# Mutational analysis of a minibinder against a CheY-like receiver domain

A site that mixes exposed hydrocarbon with charged and hydroxyl groups poses a chemical problem: a binder must cover the oily surface without leaving polar atoms buried and unpaired. Here the site lay on a CheY-like receiver domain-containing protein from *Owenweeksia hongkongensis*.

Target sequence: MNLEEVNLVMLIDDSHTDRFIHKKLLEIYSIGKEVIEFSGAREAIDYLNDAKNEGNKLPDVILLDVLMPEMNGFDFLTSIKSVYPKLVKPPVIYMLSSTDDESDLKRARSIKMVQKLLRKPFSPETLIKALSEL

Starting 67-residue minibinder: RLRRFRRRFRRFRRRVDPDADDEDDDEDLEEAYEYILTRYPGLPPGSELFLLTFYIVLQYLREERRR

Co-folded model of the target and the binder:
């Protein structure tokens, strides 16, 4: 995937400060032409359920926090499992975690939708390299 | 306690934001530094990503003050 092909990045994270940091990192490294943010999983799920299947307005990349109240990142993935493969251009999903929890790493690796689990804050250079390898 | 880091950050900031005024409140510098150490304990102090994150947190604190 070329960086130029990344038009919309979706950030899903309940931490306003973490979203601020990650959005700035995306902007500084020109990862995505536009960033849309959600402070909770439910709103992001609703957005994806209503999004067009033709790729227009669908995110190209999702940055998904593991730890969120009510619905965590894994609950989000379970909720979109039936819709995700039906999307015209399914987004590339990276999970983000501030901890080194081995059970979270193993769980993320077992989920086909998840490209990789990254530490917070993500390294823009690491993300660019990962995207270029797709 | 922040002296070596502040010198390194000042060099970093001049490189990425040459128009910066270099007039940060010492309390903001300490707050941003401790926040990152606490929030992102795996991020090595003085790494490029740490310096960049620190710069961003300072911007966040400035924006909060303008309210």
């Amino acid at each position: 995937m070329n960086l130029e092909e990344v038009n919309l990045v979706m950030l899903i994270d309940d931490s306003h400060t973490d979203r601020f940091i990650h959005k700035k990192l995306l902007e500084i490294y020109s990862i995505g032409k536009e960033v849309i943010e959600f402070s909770g999983a439910r709103e992001a799920i609703d957005y994806l359920n209503d999004a067009k299947n033709e790729g227009n307005k669908l995110p190209d990349v999702i940055l998904l926090d593991v730890l969120m109240p009510e619905m965590n990142g894994f609950d989000f993935l379970t909720s979109i499992k039936s819709v995700y493969p039906k999307l015209v251009k399914p987004p590339v999903i990276y999970m983000l975690s501030s901890t080194d929890d081995e059970s979270d790493l193993k769980r993320a690796r077992s989920i086909k939708m998840v490209q990789k689990l990254l530490r917070k804050p993500f390294s823009p250079e690491t993300l660019i390299k990962a995207l270029s390898e797709l | 306690r922040l002296r070596r880091f502040r010198r390194r950050f000042r060099r970093f900031r001049r490189r990425v934001d040459p128009d910066a005024d270099d007039e940060d409140d010492d309390e903001d510098l300490e707050e941003a530094y401790e926040y990152i150490l606490t929030r992102y304990p795996g991020l090595p102090p003085g790494s490029e990503l740490f310096l960049l994150t620190f710069y961003i947190v300072l911007q966040y604190l400035r924006e909060e003050r303008r309210r």

The binder lay against a target helix bearing Asp18, Phe20, Ile21 and Leu25, and the neighbouring loop around Pro121. All structures and effects on binding were computed, not measured. Each variant was built from and compared with the best design so far, termed the working design. Mutations always refer to the binder, and their contact partners to the target.

## 1. Ile36→Val + Leu51→Gly + Arg67→Gln

None of the original residues touched the target steadily. The variant came out behind in the prediction. The replacements made no steady contacts either, and binder Glu63 left target Phe20. Glycine may have destabilised helix 3.

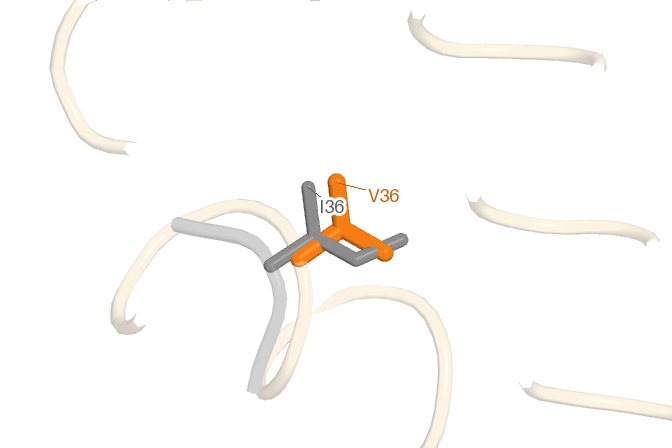
Ile36→Val, with no target residue nearby; close-ups show old side chains gray, new ones orange and target residues blue. Each close-up shows one of several predicted models, with close polar atoms joined by dashes; only those that persist from model to model count as bonds in the text.

## 2. Leu49→Phe + Val57→Ala + Glu64→Gln

Leu49 rested on target Pro121 and Ser123, Val57 met Ile21, and Glu64 had no steady partner. Computed binding went up, and this became the working design. Phe49 additionally reached target Leu25, Phe122 and Pro124, Ala57 only grazed Ile21, and binder Gln59 gained Phe20. A ring bridging helix and loop plausibly helped, although no mutation was isolated.

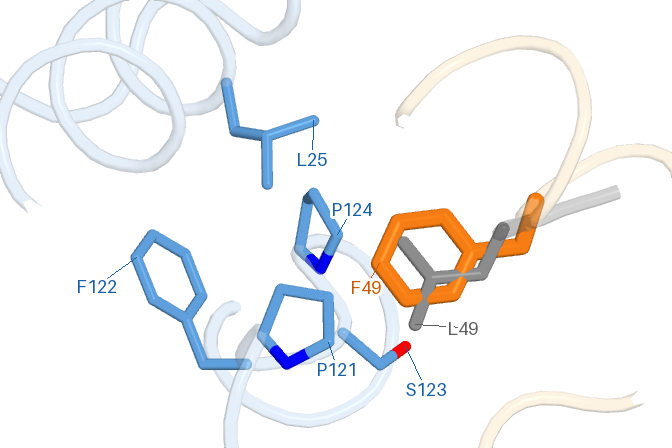
Leu49→Phe among target Leu25 and Pro121 to Pro124.

## 3. Tyr35→Asn + Gly42→Trp + Phe49→Ala + Tyr60→Trp

Tyr35 hydrogen-bonded to target Ser15 and Asp18, Gly42 brushed Arg119, Phe49 bridged helix and loop, and Tyr60 covered His16, Thr17 and Phe20. The combination was predicted to be very harmful. The binder could not be placed reliably, leaving no contacts to interpret.

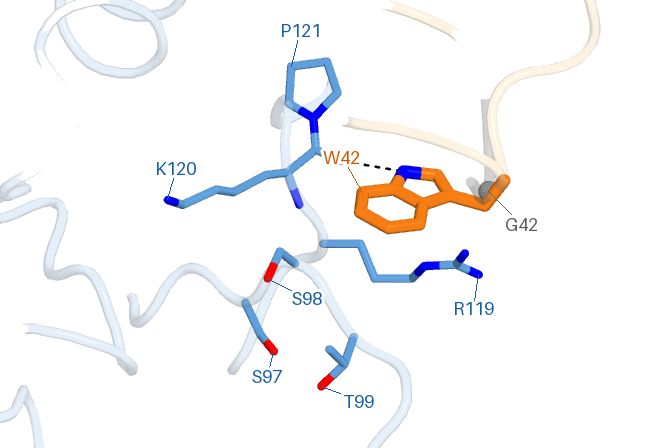
Gly42→Trp with target Ser97 to Thr99 and Arg119 to Pro121.

## 4. Tyr40→His + Gly42→Gln + Glu63→Trp

Tyr40 hydrogen-bonded to target Asp18 and lay against Ile21, Lys120 and Pro121; Gly42 bordered Arg119, and Glu63 met Phe20. This variant scored far below the working design. His40 kept the Asp18 bond but lost Ile21, and Trp63 left Phe20. New bonds from His40 and Gln42 to the target backbone apparently could not replace that packing.

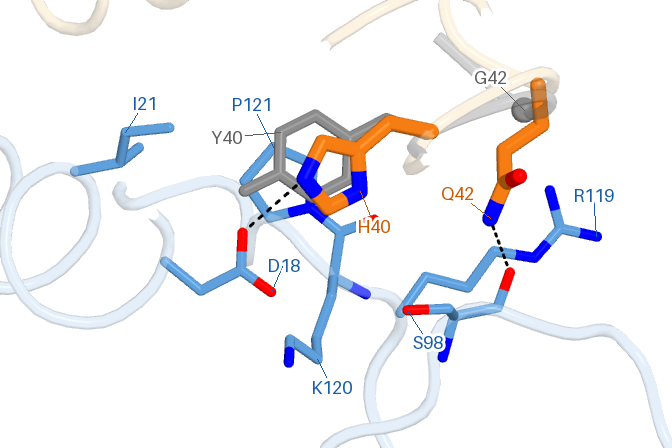
Tyr40→His + Gly42→Gln near target Asp18, Ile21, Ser98 and Lys120.

## 5. Leu2→Arg + Arg13→Lys + Asp24→Ile + Ile56→Leu

Only Ile56 engaged the target, at Phe20, Ile21, Lys24, Leu25 and Ile28. The variant was a better predicted binder, and all four mutations were carried forward. Leu56 kept those partners except Phe20, so the contacts did not explain the gain.

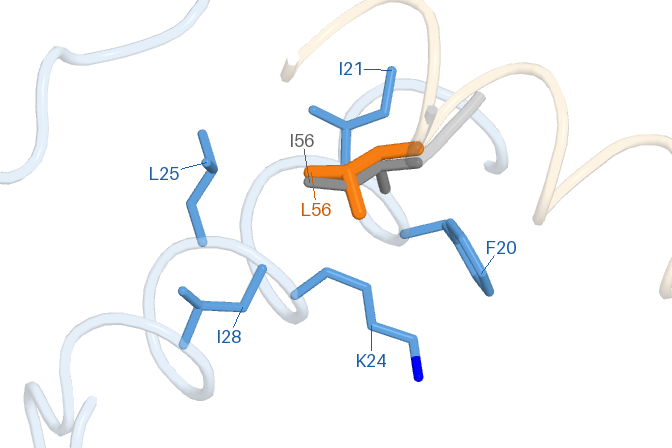
Ile56→Leu against target Phe20, Ile21, Lys24, Leu25 and Ile28.

## 6. Phe9→Tyr + Leu56→Ile + Leu61→Phe

Leu56 lay along the target helix, whereas Phe9 and Leu61 lacked steady partners. The set was predicted to be harmless, but brought no gain and was not retained. Ile56 regained target Phe20, binder Tyr60 bonded to His16 and Thr17, and binder Thr53 lost Ile21. Either isomer seemed acceptable at position 56.

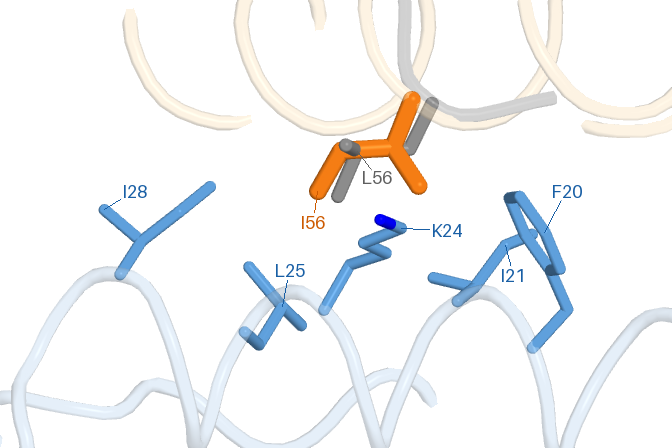
Leu56→Ile beside target Phe20, Ile21, Lys24, Leu25 and Ile28.

## 7. Tyr40→Trp + Phe49→Tyr + Gln59→His

Tyr40 bonded to target Asp18, Phe49 spanned Leu25 and the loop, and Gln59 touched Phe20. Computed binding went down sharply. Trp40 kept its packing but lost the hydrogen bond, and His59 left Phe20. Tyr49 bonded to the target loop's backbone, perhaps without repaying the cost of desolvating its hydroxyl.

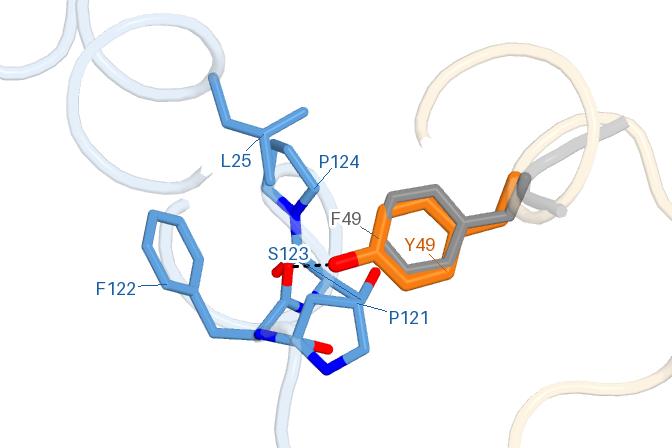
Phe49→Tyr with target Leu25 and Pro121 to Pro124.

## 8. Tyr35→Lys + Gly42→Gln + Leu56→Tyr + Tyr60→Thr

Tyr35 bonded to target Ser15 and Asp18, Gly42 skimmed Arg119, and Leu56 and Tyr60 lined the helix. The result was a much poorer predicted binder. Lys35 lost both bonds, Tyr56 traded target Leu25 for Phe20, and Thr60 retained only Phe20. Uncovering the start of the target helix probably contributed.

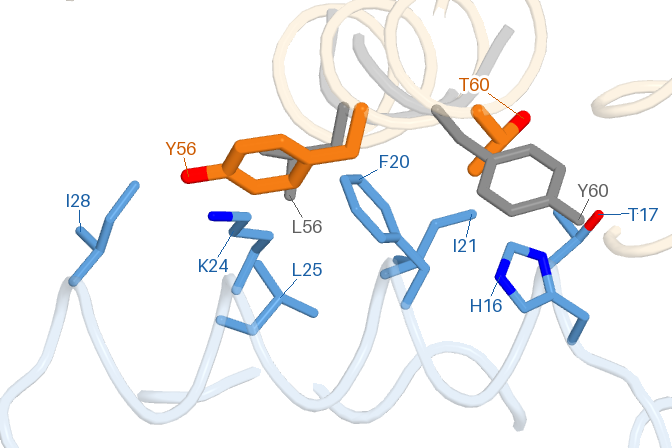
Leu56→Tyr + Tyr60→Thr along target His16, Thr17, Phe20 and Leu25.

## 9. Phe49→Met + Leu52→Tyr + Ala57→Asp

Phe49 and Leu52 shared target Leu25, while Ala57 grazed Ile21. The variant came out far behind in the prediction. Met49 lost target Phe122 and Ser123, and Tyr52 shifted to Ile28. Asp57 placed a charge beside hydrophobic Ile21, a likely additional penalty.

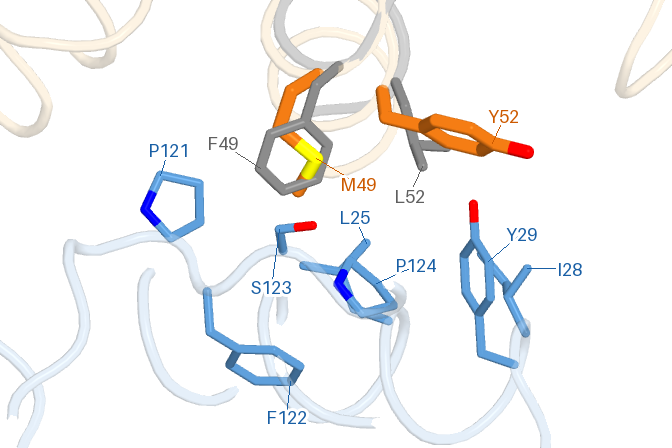
Phe49→Met + Leu52→Tyr near target Leu25, Ile28, Tyr29 and Pro121 to Pro124.

## 10. Arg39→Glu + Gly42→Tyr + Leu56→Ala + Glu63→Val

Arg39 formed a salt bridge with target Asp18; Gly42 bordered Arg119, Leu56 the helix, and Glu63 Phe20. Together, the mutations were predicted to be severely harmful. Glu39 lost the bridge, and Ala56 no longer reached target Leu25 or Ile28. Charge reversal and reduced burial were both plausible causes.

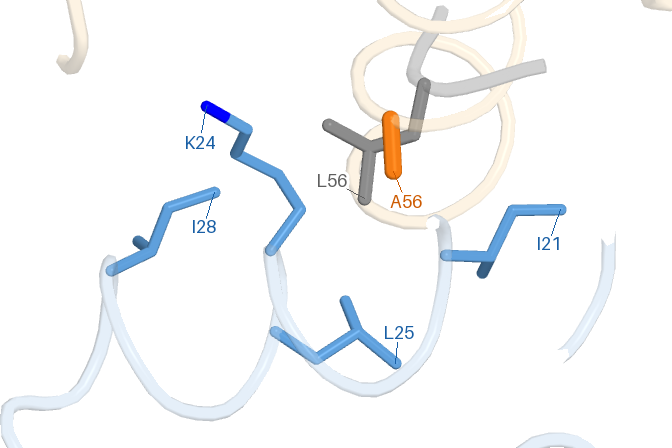
Leu56→Ala opposite target Ile21, Lys24, Leu25 and Ile28.

## 11. Tyr35→Arg + Arg39→Gln + Gly42→Thr + Glu63→Asn

Tyr35 and Arg39 both engaged target Asp18, with Gly42 near Arg119 and Glu63 on Phe20. The variant scored below the working design. Arg35 bonded to target Thr17 instead, Gln39 offered Asp18 a neutral hydrogen bond, and Asn63 scarcely reached Phe20. Poorer pairing of the carboxylate may have mattered.

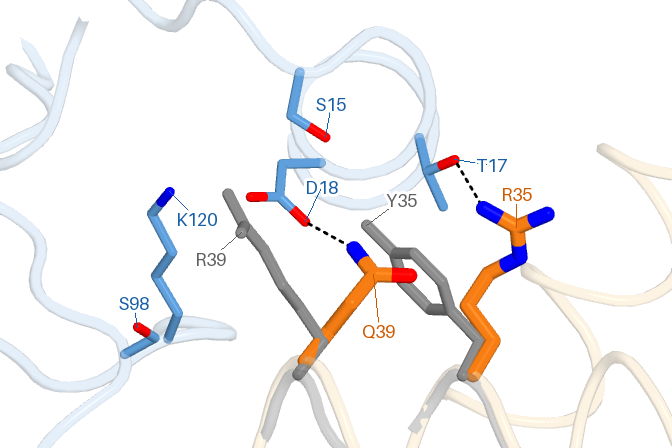
Arg39→Gln + Tyr35→Arg around target Ser15, Thr17 and Asp18.

## 12. Tyr35→Ile + Tyr40→Arg + Gln59→Phe + Glu63→Leu

Both tyrosines hydrogen-bonded to target Asp18, while Gln59 and Glu63 leaned on Phe20. Computed binding fell steeply. No dependable arrangement of the complex emerged, so blaming the loss of the tyrosines remained conjecture.

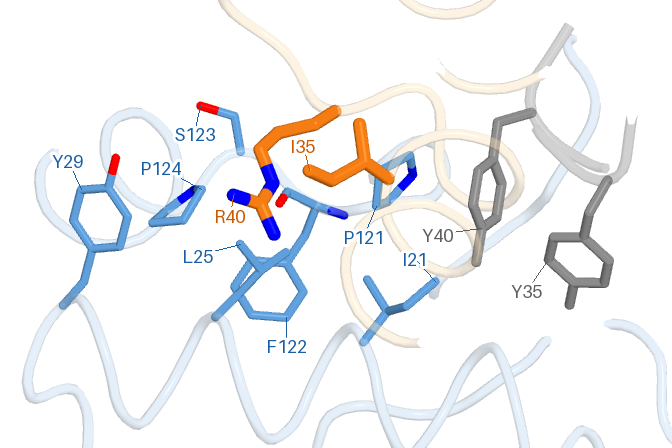
Tyr40→Arg + Tyr35→Ile overlaid on the earlier design's pose, with target Ile21, Leu25 and Pro121 to Pro124.

## 13. Pro41→Tyr + Phe49→Val + Leu56→Tyr

Pro41 lightly touched target Ser98, while Phe49 and Leu56 flanked Leu25. The prediction put this variant far behind. Val49 kept only target Ser123, and Tyr56 lost Ile28, although the backbone of Tyr41 bonded to Arg119. Valine was probably too short to span helix and loop.

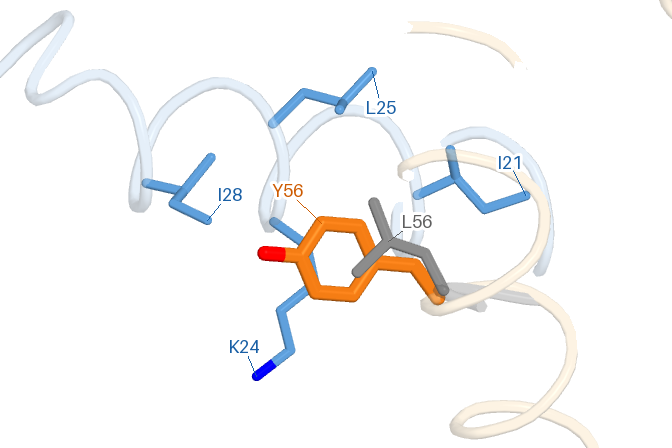
Leu56→Tyr against target Ile21, Lys24, Leu25 and Ile28.

## 14. Tyr35→His + Thr53→Phe + Tyr60→Ser

Tyr35 bonded to target Ser15 and Asp18, Thr53 sat on Ile21, and Tyr60 covered His16, Thr17 and Phe20. This was a far poorer predicted binder. His35 and Ser60 both made hydrogen bonds. Phe53 spread onto target Leu25 and Pro121, both of which binder Phe49 lost, suggesting that the rings competed for space.

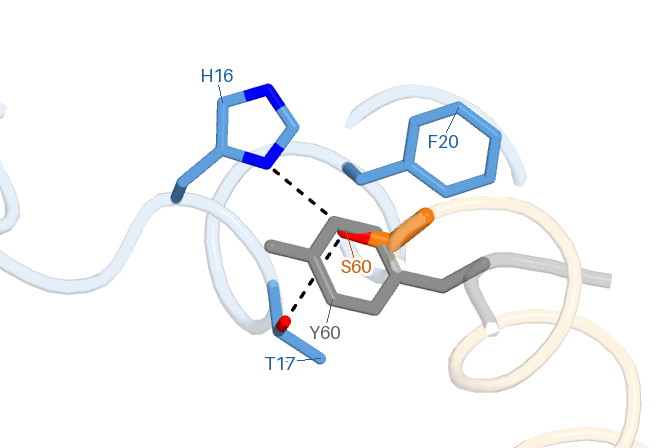
Tyr60→Ser beside target His16, Thr17 and Phe20.

## 15. Leu37→Gln + Leu43→Val + Phe49→Leu + Leu56→Ile

Leu37 had no steady partner, Leu43 and Phe49 shared target Pro121, and Leu56 faced the helix. Computed binding went down. Val43 and Ile56 preserved their packing, but Leu49 reached only target Pro121 and Ser123, again suggesting that the ring's breadth mattered.

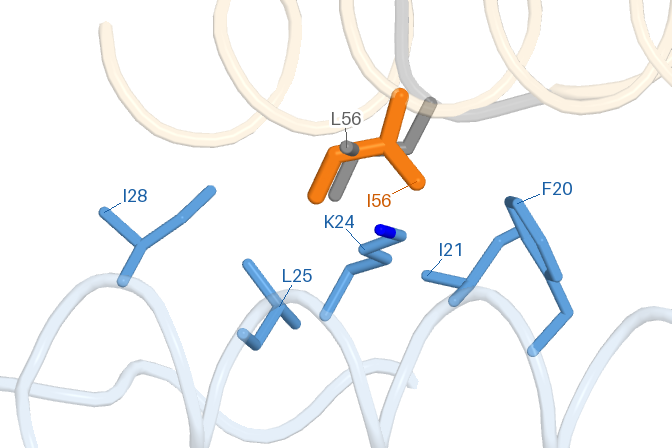
Leu56→Ile with target Phe20, Ile21, Lys24, Leu25 and Ile28.

## 16. Tyr35→Arg + Leu43→Ala + Ala57→Ser

Tyr35 engaged target Ser15, Thr17 and Asp18, Leu43 met Pro121, and Ala57 grazed Ile21. The variant scored about level with the working design, which stayed unchanged. Arg35 kept all of tyrosine's partners, now through a salt bridge to Asp18, and Ala43 still touched Pro121. Arginine could apparently substitute here, with binder Arg39 present, unlike in variant 11.

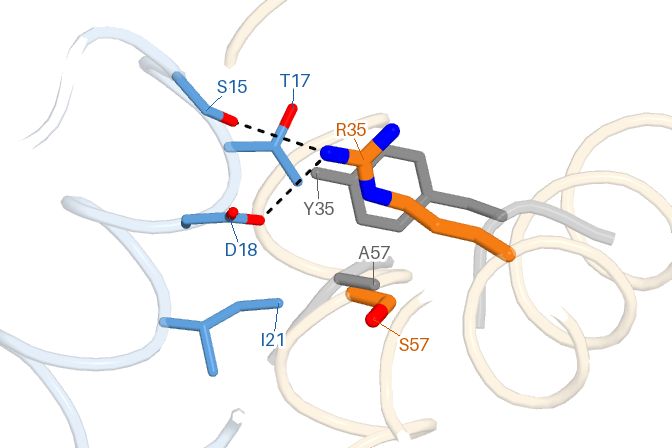
Tyr35→Arg + Ala57→Ser near target Ser15, Thr17, Asp18 and Ile21.

## 17. Ala20→Asp + Ile36→Val + Phe49→Tyr + Leu56→Ile

Ala20 and Ile36 lacked steady contacts, whereas Phe49 covered target Leu25 and the loop, and Leu56 the helix. The set was predicted to be harmful. Tyr49 gave up its packing for a hydrogen bond to target Glu125, and Ile56 missed Ile28. As in variant 7, a hydroxyl may have suited this largely apolar patch poorly.

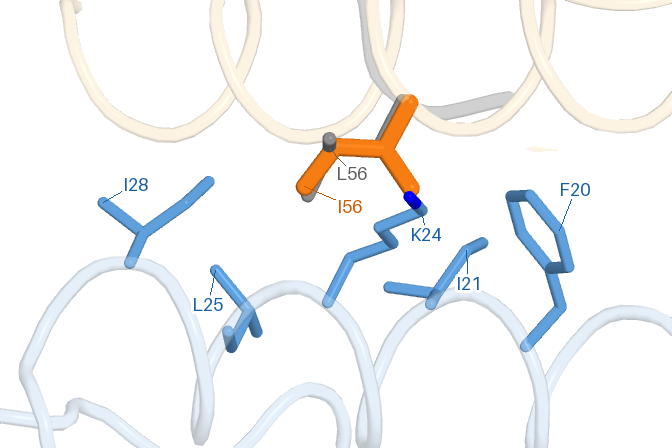
Leu56→Ile alongside target Phe20, Ile21, Lys24, Leu25 and Ile28.

## What the predictions favoured

The best design overall was variant 5, a better predicted binder than the start, with a confidently modelled interface. It carried Leu49→Phe + Val57→Ala + Glu64→Gln, followed by Leu2→Arg + Arg13→Lys + Asp24→Ile + Ile56→Leu.

Final sequence: RRRRFRRRFRRFKRRVDPDADDEIDDEDLEEAYEYILTRYPGLPPGSEFFLLTFYLALQYLREQRRR

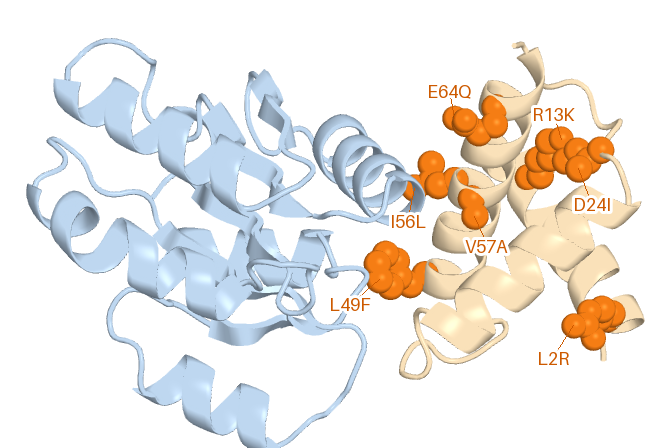
The final complex, with the target pale blue, the binder pale orange and side chains differing from the start as orange spheres.

Because mutations always came in groups, preferences at single positions remained inferences. On the hydrophobic surface, the predictions favoured phenylalanine at binder position 49, spanning target Leu25 and Pro121 to Pro124, and leucine or isoleucine at 56 along the helix. Binder Leu52 and a compact Thr53 completed that patch, while Gln59, Tyr60 and Glu63 covered target Phe20.

Around target Asp18, the predictions favoured hydrogen-bond donors on the binder: tyrosine at 40, arginine at 39, and tyrosine or, in a suitable context, arginine at 35. Binder position 43 tolerated alanine, and 57 tolerated serine. Poorer predictions accompanied replacing binder Phe49, Tyr40, Tyr60 or Gly42, placing an acid at 39 or 57, adding a ring at 52, 53 or 56, or shrinking 56 to alanine. Extra hydrogen bonds did not appear to compensate for lost hydrophobic packing.